Substitutions in a minibinder against dual specificity protein phosphatase 23

The target is dual specificity protein phosphatase 23 from weevils (Curculionoidea), or possibly one domain of it. Its binding site consists mostly of loops, which mix aromatic side chains with acidic and basic ones. All structures and binding effects described here are computed predictions, not experimental findings.

Target sequence: MSNGYSAPWNFSWVLPNELAATSCPQTLDDLEFLKSEGIRHLVTLSPEYIPPIRHFNGIKWSYIPIEEFEPPTLEDMTNFIKICQEAKENNEAVAVHCRAGRGRTGVMVACYFVRFMDMAPDRAITNIRMMRPGSVETHKQERAVRDYRDLLRSK

Starting binder, 71 residues: QVTKEEFLAAFKKASAAAEGNPEAEFKLRNKLLDDHPEYLEVYKQLSREYMDGRRINRETEVAFLRWLLEQ

Structure prediction before any mutation:
């Protein structure tokens, strides 16, 4: 339970103390909620909705802009996973969001499953959809998860 | 604005199949935009117009889909 702050809409822990997903935090109280949950790094995927992070201390911010309904690029997914790897090394939790926390966010969470849990792409997509209904909204987004796994295997 | 009228007609037709179920409407919207990328800019413009000043939550997203039906 939060310390008196309400969660942003569609907030949930994907992996407790490691990764959370949410809709866009829109107020300082939303950001206080994230901080109180132990989140130390916020990754914004939506160019169209930016949290009021400039006026907030205690959460690192990264911006990986992806147009609504479009997939992330391989570079976007690699950058997100790098942020998550660094956070794991520091025992810090990451939150990732877009507008509603579904499509773009779902792809990044699926990539997290592929990278850190050695999950096959289709299983990763199914898993996030079960945890967060409506995740991964387009076929291009589904393909991006497969492309990320292929990138990992080509290295 | 031929593309706007085409999008709205297609959305209204797709929305009828959802029979008032918001989760089905979200899925049909997603499929429509996935199948017809030419509608994306029109959809985004209408979304920005409706959502200006509103909170992002389930209620307002459902209200936006209903608002599209009235256009």
């Amino acid at each position: 339970m939060s310390n008196g702050y309400s969660a942003p809409w569609n907030f949930s822990w994907v992996l407790p103390n490691e990764l959370a997903a949410t809709s866009c935090p829109q107020t300082l109280d939303d950001l206080e909620f994230l901080k109180s949950e132990g989140i130390r790094h916020l990754v914004t995927l939506s160019p169209e909705y930016i949290p009021p992070i400039r006026h907030f201390n205690g959460i690192k911010w990264s911006y990986i802009p992806i147009e609504e309904f479009e997939p992330p690029t391989l570079e976007d997914m690699t950058n997100f996973i790098k942020i998550c790897q660094e956070a794991k090394e520091n025992n810090e939790a990451v939150a990732v969001h877009c507008r509603a926390g579904r499509g773009r966010t779902g792809v990044m969470v699926a990539c997290y499953f592929v990278r850190f849990m050695d999950m096959a792409p289709d299983r990763a997509i199914t898993n996030i959809r079960m945890m967060r209904p409506g995740s991964v909204e387009t076929h291009k987004q589904e393909r991006a998860v497969r492309d990320y796994r292929d990138l990992l295997r080509s290295k | 604005q031929v593309t706007k009228e085409e999008f709205l007609a297609a959305f209204k037709k797709a929305s009828a199949a959802a029979e008032g179920n918001p989760e089905a409407e979200f899925k049909l919207r997603n499929k429509l935009l996935d199948d017809h990328p030419e509608y994306l800019e029109v959809y985004k413009q209408l979304s920005r117009e409706y959502m200006d000043g509103r909170r992002i939550n389930r209620e307002t997203e459902v209200a936006f889909l209903r608002w599209l039906l009235e256009q």

In the starting complex, the binder's Arg29 and Leu33 in helix 2 and Leu40 and Tyr43 in helix 3 gather around target Phe69. Binder Ile56, Asn57, Arg58 and Glu61, in a loop and helix 4, lie against target Trp9. Salt bridges join binder Arg29 to target Glu137, binder Lys44 to target Glu67, and binder Glu61 to target Arg99 and Arg102. Each variant is built from and compared with the best design so far, called the template.

Once Leu40Asn/Arg55Gln/Asn57Trp is introduced, the predicted interaction weakens greatly. In the template, Leu40 rests on target Phe69, Arg55 grazes target Gln26 and Asp30, and Asn57 meets target Trp9. The variant cannot be placed reliably on the target, so its contacts are unknown and no single substitution can be blamed.

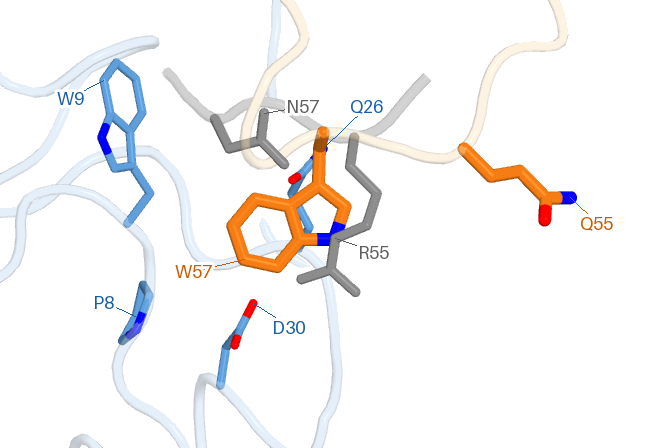
Asn57Trp and Arg55Gln are overlaid on the template's pose near target Trp9, Gln26 and Asp30, with old side chains gray, new ones orange and target residues blue. Dashes in these pictures mark polar contacts in a single prediction; the text follows the consensus of the predictions, so the two can differ.

Ser15Ala/Leu40Lys/Thr60Pro is predicted to make the design bind far worse. Binder Ser15 in helix 1 and Thr60 in helix 4 have no consistent target contact, and again no dependable pose emerges. A charge beside target Phe69 or a proline disturbing helix 4 could each be responsible.

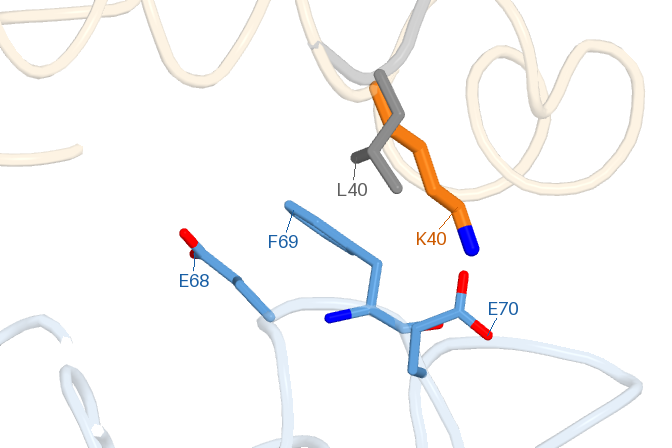
Leu40Lys is overlaid on the template's pose beside target Glu68, Phe69 and Glu70.

The model suggests that Leu40Val leaves affinity higher than before. Leucine packs against target Phe69, whereas the shorter valine only brushes that ring and target Glu68. A smaller nonpolar side chain may fit this spot more easily, although the contacts alone do not explain the gain. This variant becomes the template.

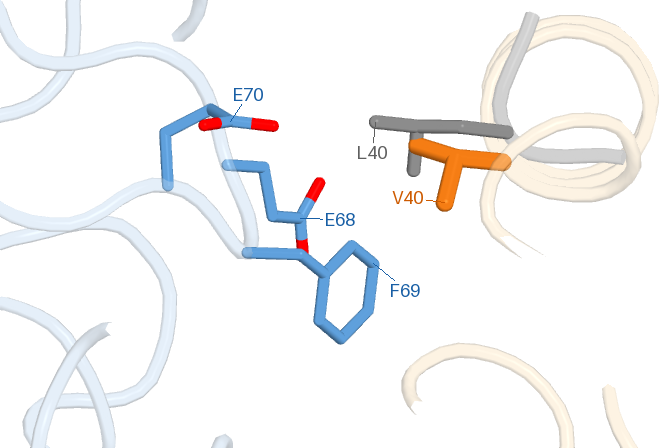
Leu40Val is shown with target Glu68, Phe69 and Glu70.

Carrying Glu61Lys, the binder is expected to attach far less firmly. The glutamate pairs with target Arg99 and Arg102, and the lysine variant has no trustworthy pose. Reversing the charge probably turns attraction to those arginines into repulsion.

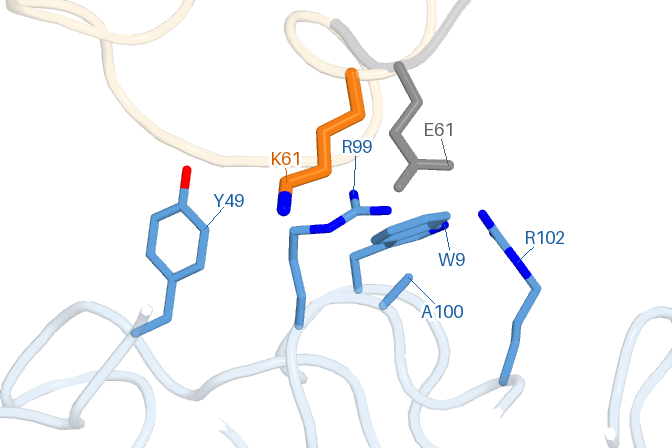
Glu61Lys is overlaid on the template's pose near target Trp9, Arg99 and Arg102.

Arg58Glu is a probable wash for predicted binding, and the template stays. Both side chains lie against target Trp9 from helix 4. Since opposite charges serve about equally, the contact likely depends on the carbon stretch they share.

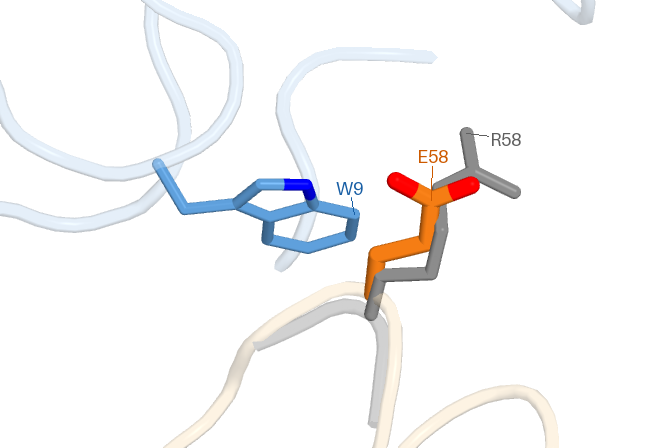
Arg58Glu is shown beside target Trp9.

Once Arg55Lys is introduced, the modelled interaction persists essentially unaltered. The loop arginine skims target Gln26 and Thr27, and lysine skims only Gln26. Keeping the charge at such a light contact seems to change little, and the template retains arginine.

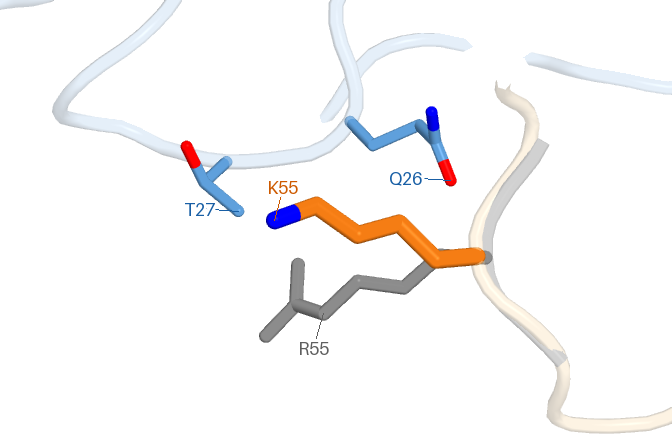
Arg55Lys is shown with target Gln26 and Thr27.

Arg29His/Lys44Arg/Ile56Ala makes predicted binding far worse. In the template, Arg29 bridges to target Glu137, Lys44 bridges to target Glu67, and Ile56 nestles among target Trp9, Gln26, Tyr49 and Arg99. Histidine lacks arginine's reach and alanine fills less space than isoleucine, but with combined substitutions and no reliable pose, these remain possible causes only.

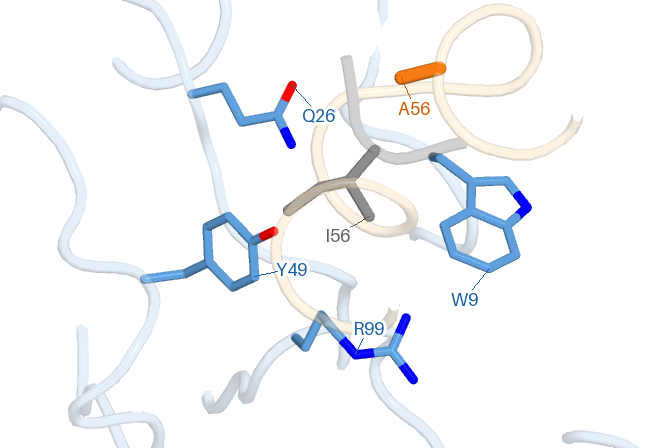
Ile56Ala is overlaid on the template's pose among target Trp9, Gln26, Tyr49 and Arg99.

The model suggests that Asp34Ser leaves affinity lower than before. From helix 2, aspartate touches target Thr138 and hydrogen bonds to both the backbone and the side chain of target His139. Serine packs against these residues and keeps the backbone bond, but loses the bond to the histidine ring, which plausibly accounts for the decline.

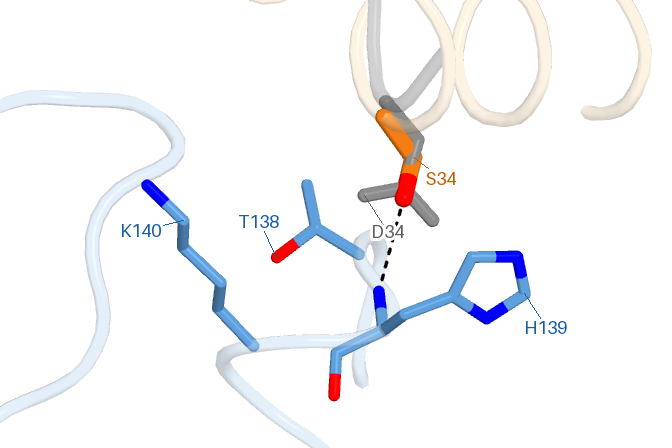
Asp34Ser is shown with target Thr138, His139 and Lys140.

Carrying Asn30Phe, the binder is predicted to hold the target much less firmly. The helix 2 asparagine rests against target Glu137, and phenylalanine reaches target Phe69 as well. However, neighboring binder Arg29 loses its packing against Phe69 and its salt bridge to Glu137. The ring appears to gain its contact by displacing a more useful side chain.

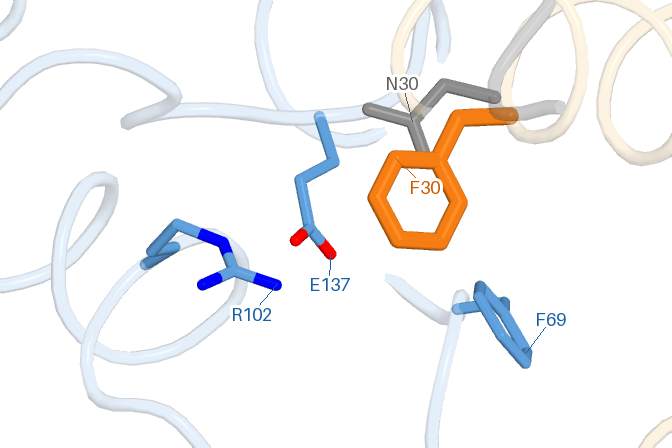
Asn30Phe is shown with target Phe69, Arg102 and Glu137.

Glu61Asp is a probable improvement in computed affinity. Aspartate keeps the same packing against target Trp9 and the same salt bridges to target Arg99 and Arg102, so the contacts offer no direct explanation. Being shorter by a methylene group, it may give up less flexibility on binding. Asp61 joins Val40 in the template.

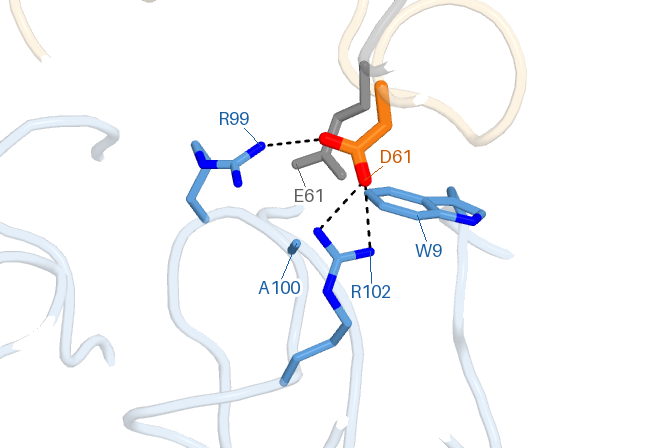
Glu61Asp is shown with target Trp9, Arg99 and Arg102.

Once Phe26Arg/Met51Tyr/Asp61Val is introduced, the predicted interaction weakens sharply. Binder Val61 still meets target Trp9 but cannot form salt bridges with the arginines. In helix 2, Arg26 presses a positive charge against target Arg102, which Phe26 only grazes, and binder Arg29 leaves target Phe69. Position 51 in helix 3 trades a faint contact with target Tyr49 for one with Arg99. Losing the acid is a likely contributor, consistent with Glu61Lys, though its effect is not isolated here.

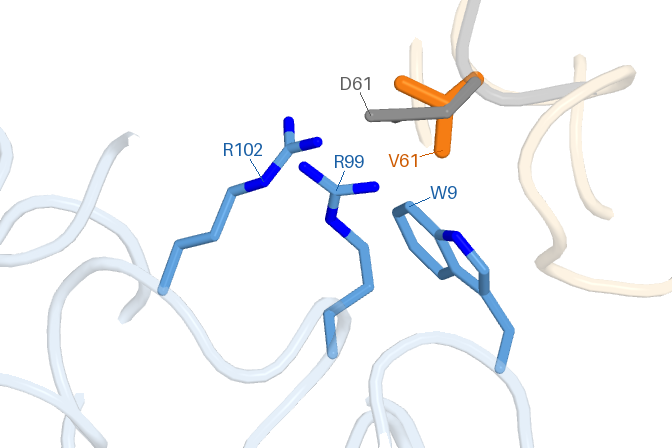
Asp61Val is shown with target Trp9, Arg99 and Arg102.

Phe26His/Asn57Ser/Val62Ile is predicted to make the design bind better. Binder His26 brushes target Arg102 as phenylalanine does, Ser57 touches target Trp9 more lightly than asparagine, and position 62 in helix 4 makes no lasting target contact with either side chain. These contacts do not reveal the source of the gain. All three substitutions pass into the template together.

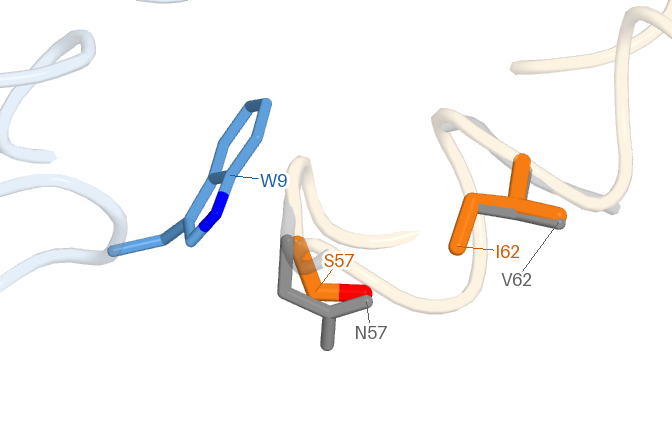
Asn57Ser and Val62Ile are shown with target Trp9.

The model suggests that Arg54Pro leaves affinity far lower than before. The loop arginine has no stable target contact, while proline settles against target Tyr49 and the surrounding contacts shift. Binder Arg55 gives up the salt bridge it makes with target Asp30 in this template and gains a backbone hydrogen bond to target Arg99, bringing like charges together. Binder Ile56 leaves target Trp9 and meets Cys24, and binder Lys44 loses its packing against target Glu68. Proline's restricted backbone probably reshapes the loop unfavorably.

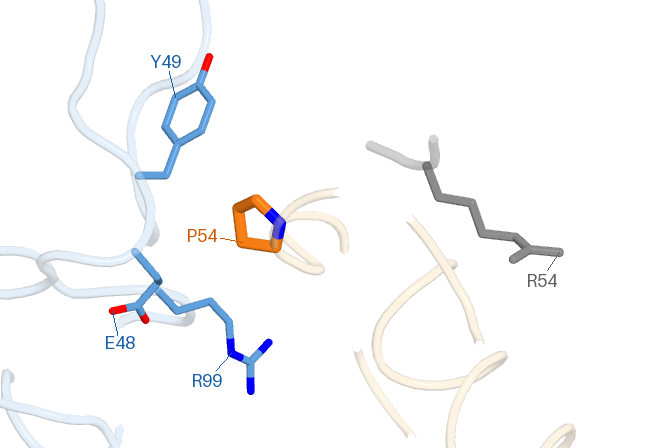
Arg54Pro is shown near target Glu48, Tyr49 and Arg99, with the template overlaid on the variant's pose.

Carrying Arg58Trp, the binder is expected to attach less firmly. Tryptophan lies against target Trp9 just as arginine does, but elsewhere binder Lys44 no longer rests on target Glu68. Because glutamate is tolerated at position 58, the trouble may be the bulk and rigidity of the ring rather than the loss of positive charge.

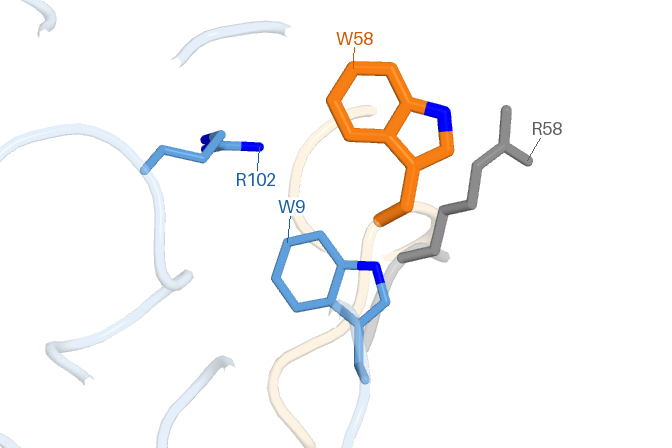
Arg58Trp is shown with target Trp9 and Arg102.

Ile56Phe is a probable impairment to predicted binding. The loop keeps its backbone hydrogen bond to target Gln26 and its contact with target Trp9, but the side chain exchanges packing against target Gln26 and Tyr49 for Arg99 and Ala100. Both residues are hydrophobic, so the preference for isoleucine seems to be one of shape.

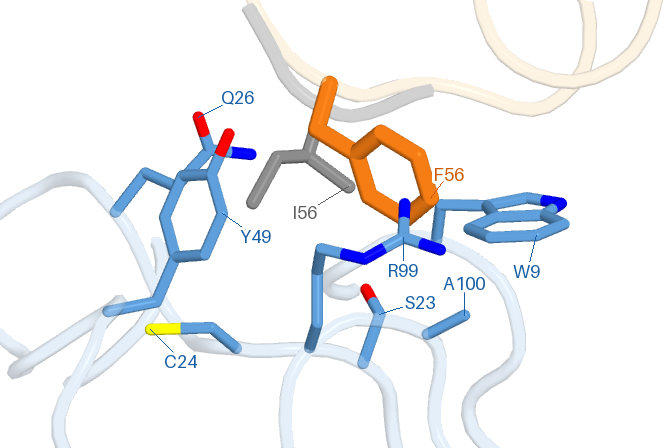
Ile56Phe is shown among target Trp9, Gln26, Tyr49, Arg99 and Ala100.

Once Asp34Lys/Val40Ile/Lys44Arg is introduced, the modelled interaction becomes much weaker. Binder Lys34 gains a salt bridge to target Glu142, but lacks aspartate's hydrogen bonds to target His139 and approaches the like charge of target Arg129. Binder Ile40 restores fuller packing against target Phe69. Binder Arg44 bridges to target Glu70 instead of Glu67 and hydrogen bonds to the Glu68 backbone. The lost His139 bonds recall Asp34Ser, although any of the substitutions may contribute.

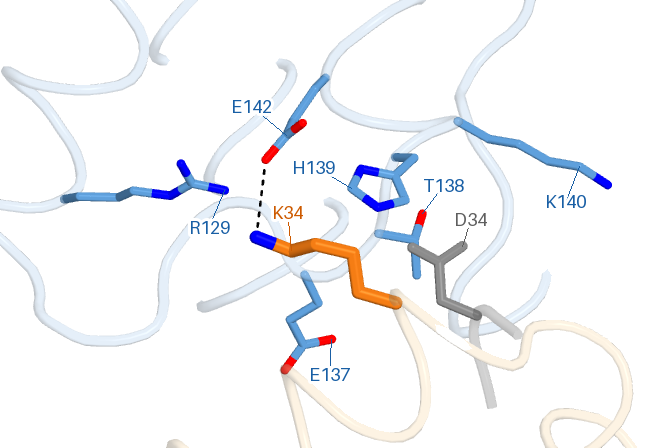
Asp34Lys is shown with target Arg129, Thr138, His139 and Glu142.

Val40Asp is predicted to make the design bind far worse. Valine lightly touches target Phe69, whereas aspartate puts a negative charge close to target Glu70. The two side chains are similar in size, which points to repulsion and the loss of nonpolar character as likely causes.

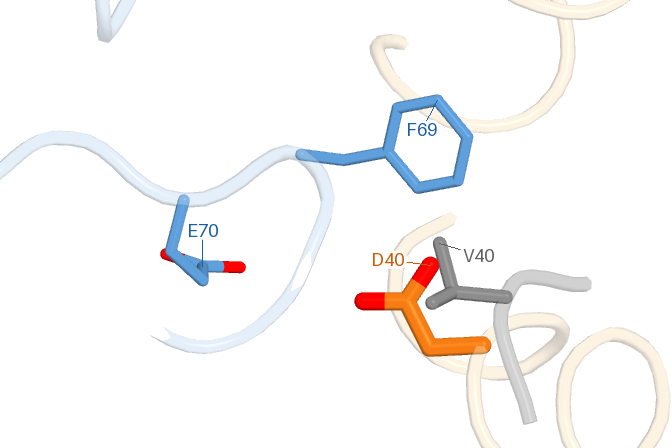
Val40Asp is shown with target Phe69 and Glu70.

The best design overall carries Phe26His/Leu40Val/Asn57Ser/Glu61Asp/Val62Ile. It is predicted to bind far better than the starting binder, and its interface is modelled with confidence.

Final binder: QVTKEEFLAAFKKASAAAEGNPEAEHKLRNKLLDDHPEYVEVYKQLSREYMDGRRISRETDIAFLRWLLEQ

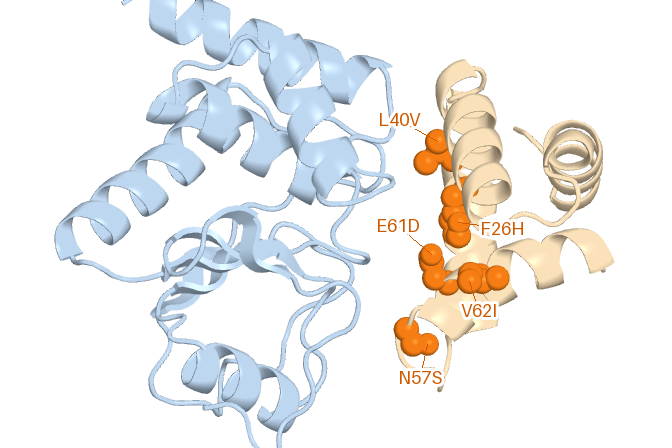
The whole final complex is shown with the target pale blue, the binder pale orange and the side chains that differ from the start as orange spheres.

The predictions favor a binder that covers target Phe69 and Trp9 while matching the charges around them. At Phe69, this means binder Arg29, Leu33 and Tyr43, with a small nonpolar valine at position 40. Binder Arg29 also pairs with target Glu137 and seems to need a modest neighbor such as Asn30. Binder Asp34 supplies hydrogen bonds to target His139, while binder Lys44 and Arg55 pair with target Glu67 and Asp30, respectively.

Near target Trp9, the predictions favor a branched isoleucine at binder position 56 and an acid, preferably aspartate, at position 61 facing target Arg99 and Arg102. Binder His26, Ser57 and Ile62 are favored as a group, and lysine at 55 or glutamate at 58 is tolerated in the template where each is tried. The predictions disfavor aromatic rings at binder positions 30, 56 and 58, proline at 54, aspartate at 40, and removal of the acid at 34 or 61. A new contact tends to bring no predicted benefit when it displaces an established one.